Reading a nanobody interface with a SoFic-like protein

One glutamate, set in a helix of the target, meets the starting nanobody's framework and all three of its binding loops. What should a binder place around it? The target is a bacterial adenylyltransferase SoFic-like C-terminal domain-containing protein. Every structure and binding effect here is computed, and none is measured.

The target sequence: MYLLTDVEQTARQSIELIKDMRALMQEVKQWIRIRHPKIYSQDLLNNLFRHPYTKIDFVMIDLQVLRPTASNYLRTLVANGLLRQHKLGRSNYYINHQLVALLQNANR

The starting nanobody: QLQLVESGGGLVQAGGSMRLSCAASGTDPVFGMGWHRQAPGKQRELVAKIRGDRIEYDDSVKGRFTISRDNTKNTVYLQMNSLKVEDTAVYYCAAETFRDSNPLYWGQGTQVTVSS

Modelled complex:
Amino acid sequence: MYLLTDVEQTARQSIELIKDMRALMQEVKQWIRIRHPKIYSQDLLNNLFRHPYTKIDFVMIDLQVLRPTASNYLRTLVANGLLRQHKLGRSNYYINHQLVALLQNANR
Amino acid sequence: QLQLVESGGGLVQAGGSMRLSCAASGTDPVFGMGWHRQAPGKQRELVAKIRGDRIEYDDSVKGRFTISRDNTKNTVYLQMNSLKVEDTAVYYCAAETFRDSNPLYWGQGTQVTVSS
Repeated sequence: MYLLTDVEQTARQSIELIKDMRALMQEVKQWIRIRHPKIYSQDLLNNLFRHPYTKIDFVMIDLQVLRPTASNYLRTLVANGLLRQHKLGRSNYYINHQLVALLQNANR
Repeated sequence: QLQLVESGGGLVQAGGSMRLSCAASGTDPVFGMGWHRQAPGKQRELVAKIRGDRIEYDDSVKGRFTISRDNTKNTVYLQMNSLKVEDTAVYYCAAETFRDSNPLYWGQGTQVTVSS
């Protein structure tokens, strides 16, 4: 039946996406833990993957840290290529560009 | 920036085993690591790749080769069993980074020669 086959294929594509996202999270986790252990926390990792972008305010709330600390964390990740900073008006968005790429390819 | 150093190649009899190692040093974050090979007169081809918990093998080596990784040393290994003469090639370590401008780094290559 067409409909059951289409639902089954969509479920398999979603599973592959989840596996790719988990692999990306694991790579980012290991890199931060090894190279910058002082900034690593599970809350930071979760924040980076909650949405395809983050902001200083999101990090402050999620990690319960002050603005200079949140800014330092995000700047460190940008300097090392894990995030891309994008200024839109007065706001800075920190893009998880590898996660964006995964999500874009999954919708094809 | 990354520098990749391979080791472990050489001469081995068909049916034998060999283990290759590749260590990455530098500051660039590594997304994944793997091995490619190039036989004389042929194009470089993927052998095995590991990214997080995802592993990919070329069909010609499945069941005979095993890739593994030590993230604390940023080192990837290729255990090659049941070697065949057609496995003779220069084996290259490759590393993927998150940086757009240079997303793929290569080692210098190590010769693997399988004799009958």

Numbering runs sequentially along each chain, without an antibody scheme, and all changes are to the binder. Our glutamate is target Glu27. It forms a salt bridge with binder Arg69, hydrogen-bonds to the backbone of binder Gly52, and lies against binder Phe31 and Phe98. We compare each variant with the parent sequence, meaning the best design so far.

1. Where does arginine 51 to methionine, in CDR2, belong: stronger binder, weaker binder or no change? Essentially no change is predicted, so the parent sequence stays. Arginine only grazes target Asp20, Ala23 and Glu27, whereas methionine settles against Ala23 and Glu27. That closer fit brings no clear advantage by itself.

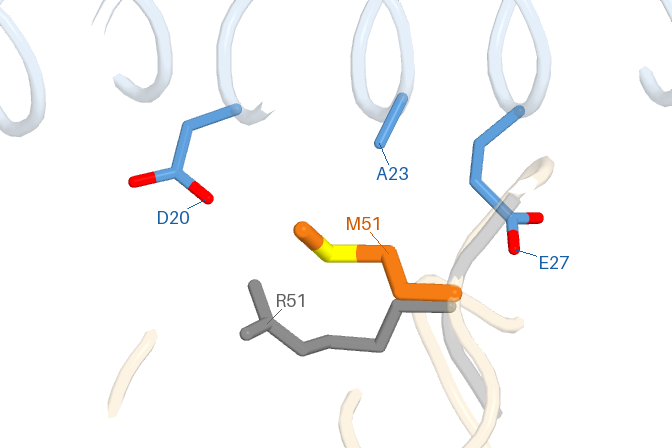
Arginine 51 to methionine, with the old side chain gray, the new one orange, and target Asp20, Ala23 and Glu27 blue. Throughout, dashed lines are the polar contacts of just the one model drawn; the text counts only contacts that most of the models share.

2. Would you expect aspartate 53 to tyrosine, in CDR2, to loosen the binder's hold? Yes, the predicted hold loosens. Aspartate rests against target Gln26 and shares a backbone hydrogen bond with it. The variant has no reliable pose, so we can only suspect that the ring is too bulky here.

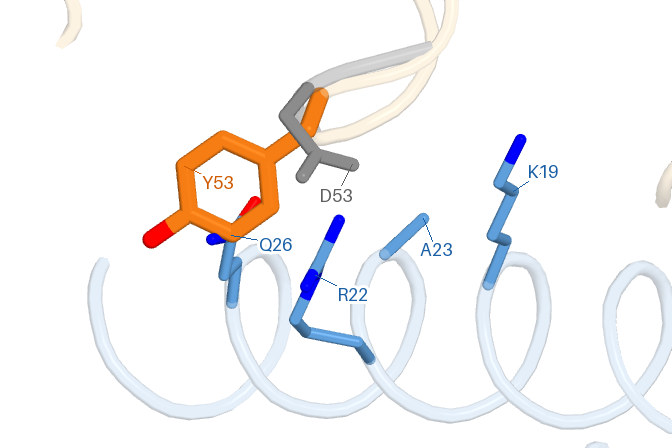
Aspartate 53 to tyrosine, overlaid on the parent pose beside target Lys19, Arg22, Ala23 and Gln26.

3. With phenylalanine 98 to arginine, in CDR3, does the variant hold on as well as before? No, it is predicted to hold far less well. Phenylalanine nestles among target Leu24, Glu27, Val28 and Leu82, with a backbone hydrogen bond to His97. The variant cannot be placed with confidence, but burying a charge in this mostly greasy patch is probably costly.

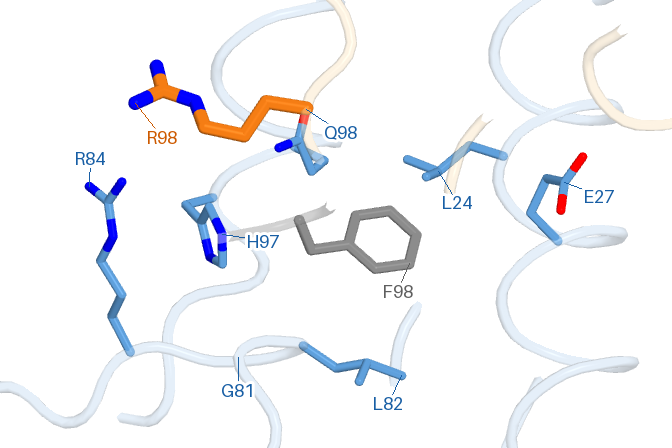
Phenylalanine 98 to arginine, overlaid on the parent pose near target Leu24, Glu27, Leu82 and His97.

4. Does it cost us anything to combine phenylalanine 31 to proline, aspartate 53 to alanine and threonine 97 to glycine, one in each CDR? Yes, a great deal of predicted binding is lost. In the parent sequence, Phe31 lies on target Leu24 and Glu27, Asp53 meets target Gln26, and Thr97 has no lasting contact. With three changes and no trustworthy pose, we cannot assign blame.

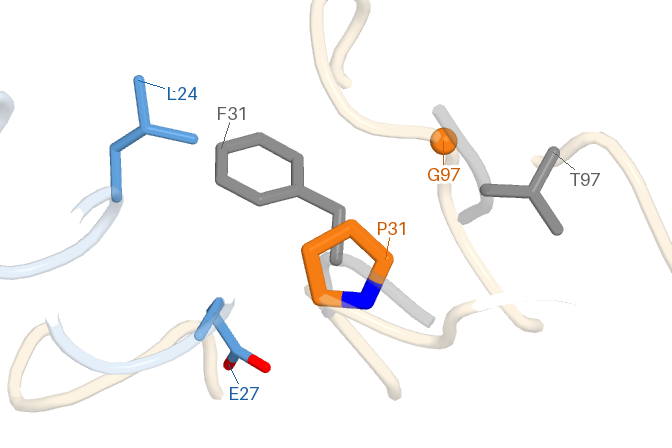
Phenylalanine 31 to proline and threonine 97 to glycine, overlaid on the parent pose with target Leu24 and Glu27.

5. What is your best estimate: does glycine 26 to tryptophan, in CDR1, strengthen, weaken or preserve binding? It roughly preserves it, by this prediction, and is not kept. Glycine's backbone hydrogen bond to target Arg35 disappears, and tryptophan finds no steady partner. Binder Phe98 leaves target Leu82, but binder Phe31 reaches target Ala23 and binder Arg51 forms a salt bridge with target Asp20. The gains may offset the losses.

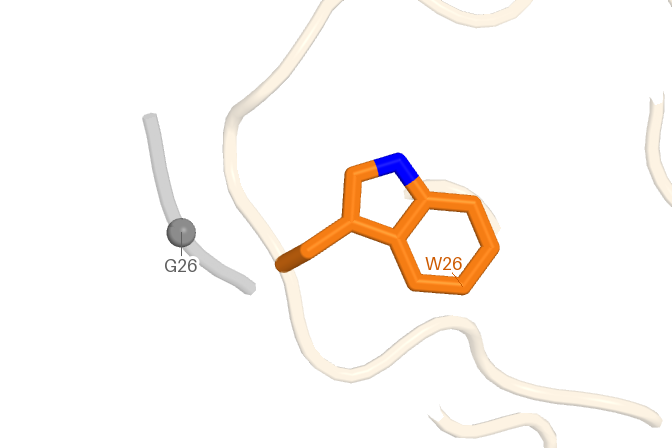
Glycine 26 to tryptophan, with no target residue near enough to draw.

6. Does arginine 51 to serine make a better binder than the parent sequence? No, they are predicted to be on par, and arginine stays. Serine merely brushes target Ala23 and Glu27. Since so short a side chain does as well, arginine's glancing contacts probably contribute little.

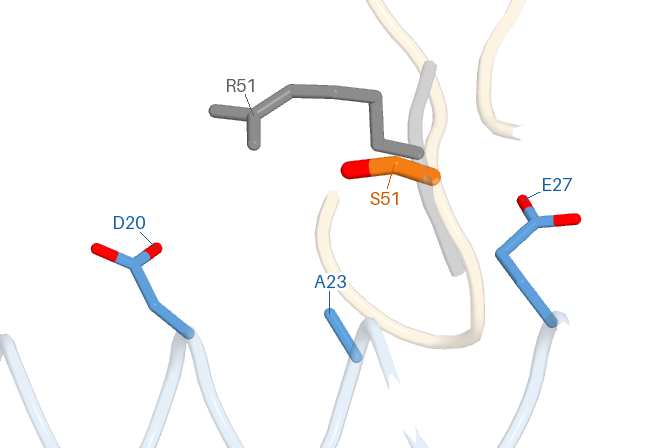
Arginine 51 to serine, beside target Asp20, Ala23 and Glu27.

7. How would you sort aspartate 53 to phenylalanine: stronger, weaker or unchanged? Weaker, in the prediction. No dependable pose shows what becomes of aspartate's contact with target Gln26. Phenylalanine and tyrosine both fall short, which points to the ring or the loss of the acid, more than to tyrosine's hydroxyl.

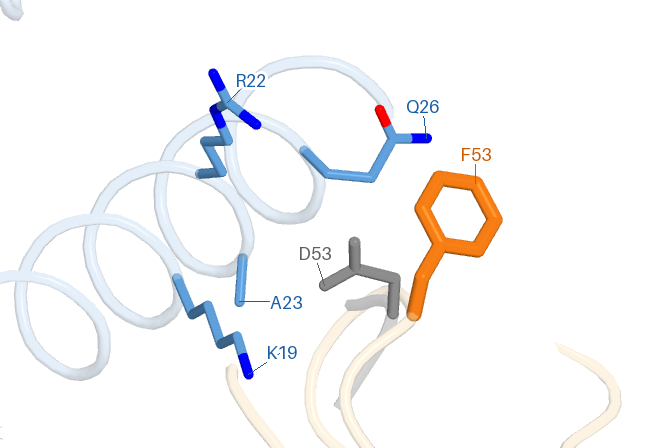
Aspartate 53 to phenylalanine, beside target Lys19, Arg22, Ala23 and Gln26.

8. Would you expect the hold to loosen with arginine 51 to methionine, aspartate 53 to glutamate and, in CDR3, glutamate 96 to arginine? No, it is predicted to tighten greatly, and this becomes the parent sequence. Met51 lies against target Ala23 and Glu27. Glu53 keeps aspartate's contacts with target Gln26 and adds a side-chain hydrogen bond, plausibly through its longer reach. Position 96 has no steady contact before or after. Elsewhere, binder Phe31 reaches target Gln98, and binder Gly32 gains a backbone hydrogen bond to target Glu27. Methionine alone is neutral, so the gain seems to need at least one of the other changes, though we cannot say which.

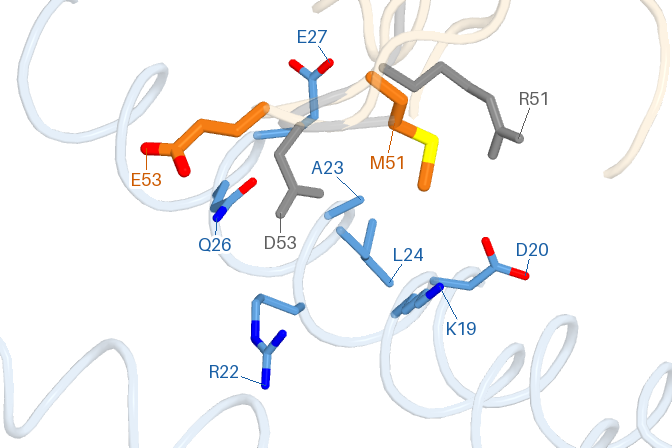
Arginine 51 to methionine and aspartate 53 to glutamate, near target Asp20, Ala23, Gln26 and Glu27.

9. After serine 101 to glycine, in CDR3, does the binder still hold on as well? No, its computed hold is far weaker. Serine's hydrogen bond to target Arg84 goes, and glycine offers no replacement. Binder Arg99 also loses its hydrogen bonds to target Ala79 and Arg84, as does binder Gly32 to target Glu27. Glycine may leave the loop too flexible to keep its neighbours seated.

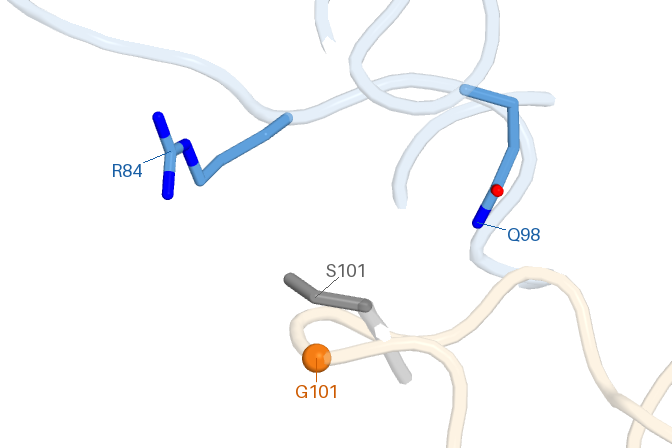
Serine 101 to glycine, beside target Arg84 and Gln98.

10. Does methionine 51 to glutamate cost us anything? Yes, predicted binding falls sharply. Methionine's fit against target Ala23 and Glu27 gives way to a negative charge near target Asp20, and binder Phe31 parts from target Gln98. Since arginine, serine and methionine are all tolerated here, repulsion between acids is the likely cause.

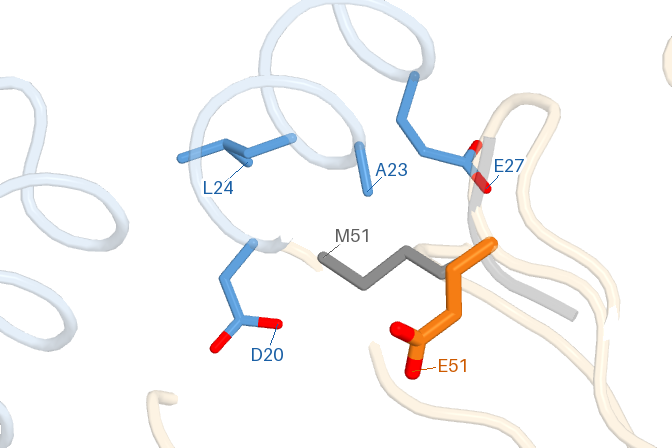
Methionine 51 to glutamate, beside target Asp20, Ala23, Leu24 and Glu27.

11. What would you estimate for phenylalanine 31 to valine, methionine 51 to histidine and glutamate 53 to threonine together? They weaken binding, by this prediction. Valine keeps target Glu27 but lacks phenylalanine's reach to Leu24 and Gln98. Histidine covers target Ala23 and Glu27 as methionine does, while threonine touches target Gln26 without glutamate's hydrogen bonds. Binder Gly32 also loses its bond to target Glu27. Positions 31 and 53 look the likelier causes, but neither is isolated.

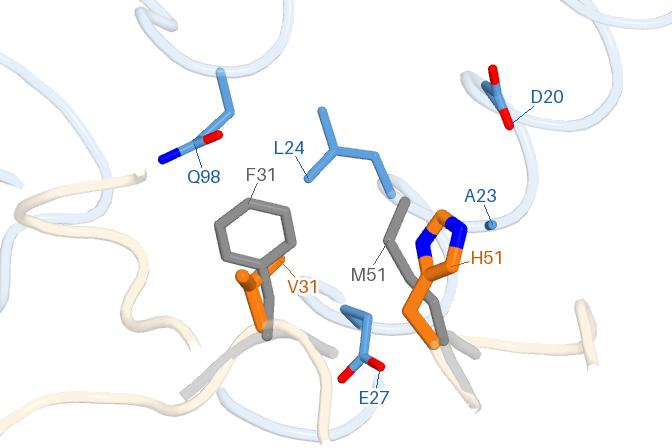
Methionine 51 to histidine and phenylalanine 31 to valine, near target Ala23, Leu24, Glu27 and Gln98.

12. Is the variant with glycine 52 to isoleucine, in CDR2, a better binder than the parent sequence? No, it is predicted to be far poorer. Glycine brings its backbone close enough to hydrogen-bond with target Glu27. A branched side chain probably obstructs that approach, though we have no reliable pose to confirm it.

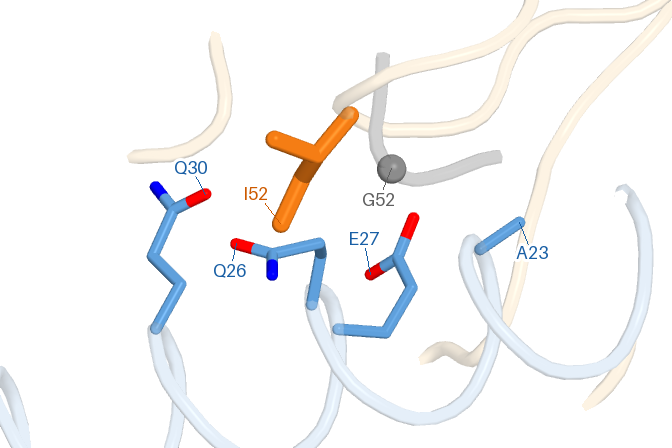
Glycine 52 to isoleucine, beside target Ala23, Gln26, Glu27 and Gln30.

13. Which bin takes serine 101 to methionine: stronger, weaker or no change? Stronger, as modelled, and the change is carried forward. Serine's hydrogen bond to target Arg84 is exchanged for packing against Arg84 and His97. That bond is evidently dispensable. Set beside glycine, methionine suggests that this position benefits from a side chain able to lie along the target surface.

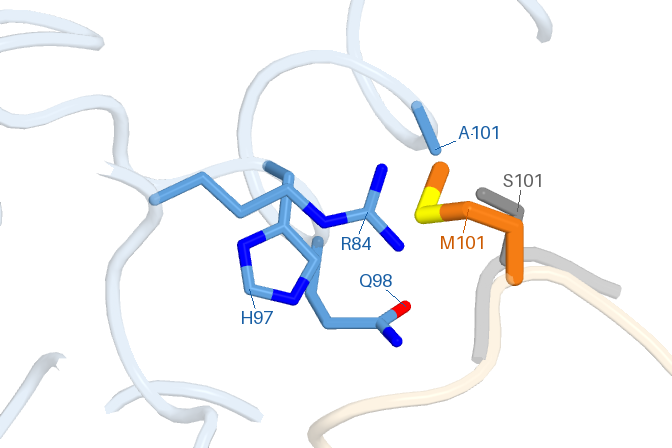
Serine 101 to methionine, beside target Arg84, His97, Gln98 and Ala101.

14. Would you expect phenylalanine 98 to asparagine to loosen the hold? Yes, the modelled hold loosens greatly. Asparagine retains the backbone hydrogen bonds to target His97 and Gln98, and even bonds to the backbone of target Asn80 and Gly81. But the ring's packing against target Glu27, Val28 and Leu82 is gone, and binder Gly32 and Arg99 lose hydrogen bonds. As with arginine, a polar group seems a poor substitute for nonpolar bulk.

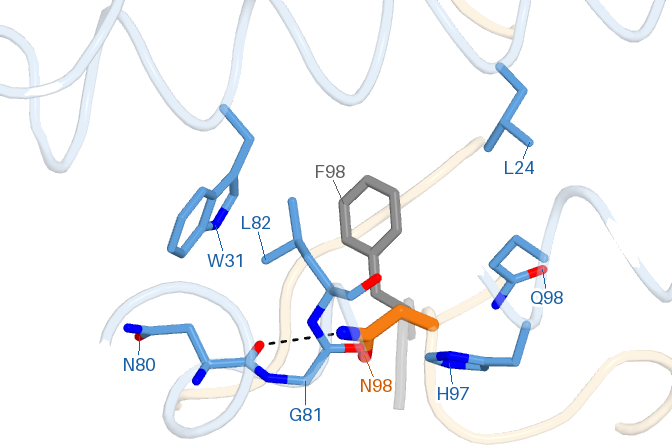
Phenylalanine 98 to asparagine, near target Asn80, Gly81, Leu82, His97 and Gln98.

15. Is there a cost to combining arginine 96 to serine, arginine 99 to tyrosine and methionine 101 to asparagine, all in CDR3? Yes, a large one in predicted binding. In the current parent sequence, Arg96 hydrogen-bonds to target Gln98, Arg99 engages target Ala79, Gly81 and Arg84, and Met101 rests on target Arg84 and His97. The variant's placement is too uncertain to show which contacts survive, and no single change can be blamed.

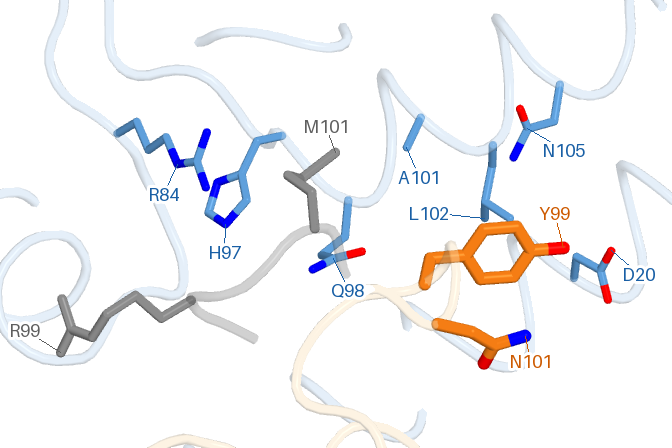
Arginine 99 to tyrosine and methionine 101 to asparagine, overlaid on the parent pose near target Arg84, His97 and Gln98.

16. Would you estimate that methionine 51 to arginine, arginine 99 to threonine and methionine 101 to leucine together strengthen, weaken or preserve binding? They weaken it greatly, by this computation. Arg51 trades packing on target Ala23, Leu24 and Glu27 for a salt bridge with Asp20. Thr99 keeps the backbone bond to target Arg84 but loses Ala79 and Gly81. Leu101 stays on target His97 and touches Gln98 in place of Arg84. Losing binder Arg99 is a plausible cause, though it is never tested alone.

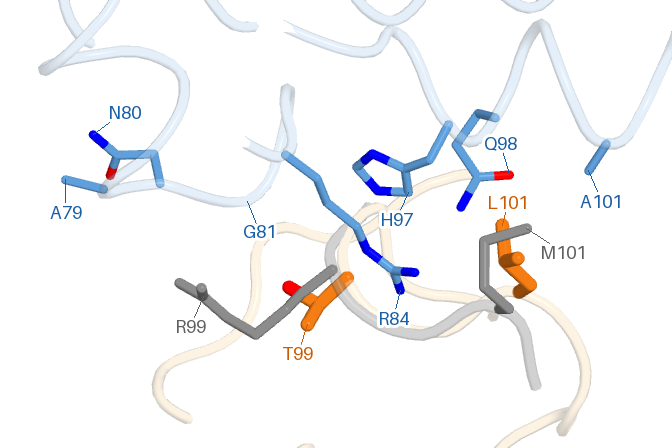
Arginine 99 to threonine and methionine 101 to leucine, near target Ala79, Gly81, Arg84, His97 and Gln98.

17. With proline 29 to serine, in CDR1, do we have a better binder than the parent sequence? Yes, it is predicted to be better, and we keep it. Proline sits against target Trp31, Asn80 and Leu82, whereas serine hydrogen-bonds to the backbone of Asn80. Binder Asp28 gains a backbone bond to target Trp31 and contact with target Arg35, and binder Asn71 reaches target Ile34. Binder Phe31, Arg99 and Met101 each give up some packing. Removing proline's rigid ring may let the loop settle more favorably.

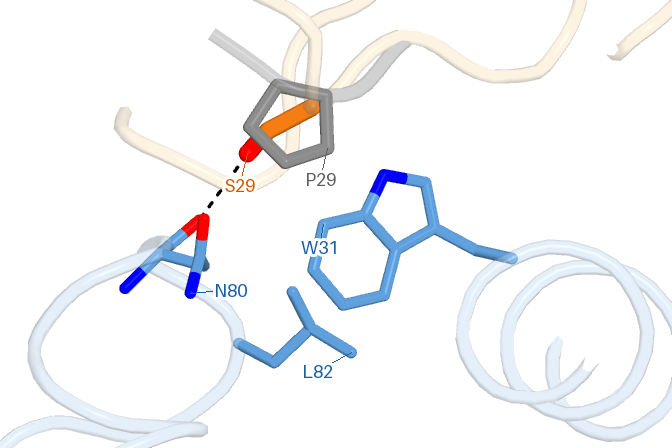
Proline 29 to serine, beside target Trp31, Asn80 and Leu82.

The best design overall carries proline 29 to serine, arginine 51 to methionine, aspartate 53 to glutamate, glutamate 96 to arginine and serine 101 to methionine. It is predicted to bind far better than the starting nanobody, and its interface is modelled with confidence.

Its sequence: QLQLVESGGGLVQAGGSMRLSCAASGTDSVFGMGWHRQAPGKQRELVAKIMGERIEYDDSVKGRFTISRDNTKNTVYLQMNSLKVEDTAVYYCAARTFRDMNPLYWGQGTQVTVSS

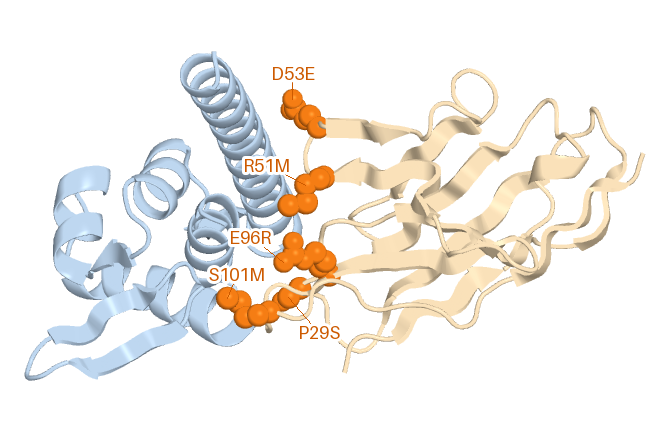
The whole final complex, with the target pale blue, the binder pale orange and the side chains that differ from the start as orange spheres.

So what does this target want from a binder? Around target Glu27, the predictions favor a close approach, with backbone hydrogen bonds from binder Gly32 and Gly52 and a salt bridge from binder Arg69. They favor phenylalanine at binder position 98, against target Val28, Trp31 and Leu82. They prefer methionine to serine at binder position 101, near target His97, and serine to proline at position 29, near target Asn80.

Support for binder Phe31, Glu53, Arg96 and Arg99 is less direct, since it comes from combined changes. Their contacts suggest an aromatic ring at 31 and long, hydrogen-bonding side chains at the others. Binder Arg54 pairs with target Glu16 and Asp20, and framework residues Asn71, Thr72 and Asn74 meet the target helix around Arg35, but no variant tests these, or binder Gly32 and Arg69.

Binder position 51 accepts methionine, arginine or serine, but the predictions disfavor an acid there, beside target Asp20. They also disfavor bulk at binder position 52, aromatic rings at 53, charged or polar replacements at 98, and glycine at 101.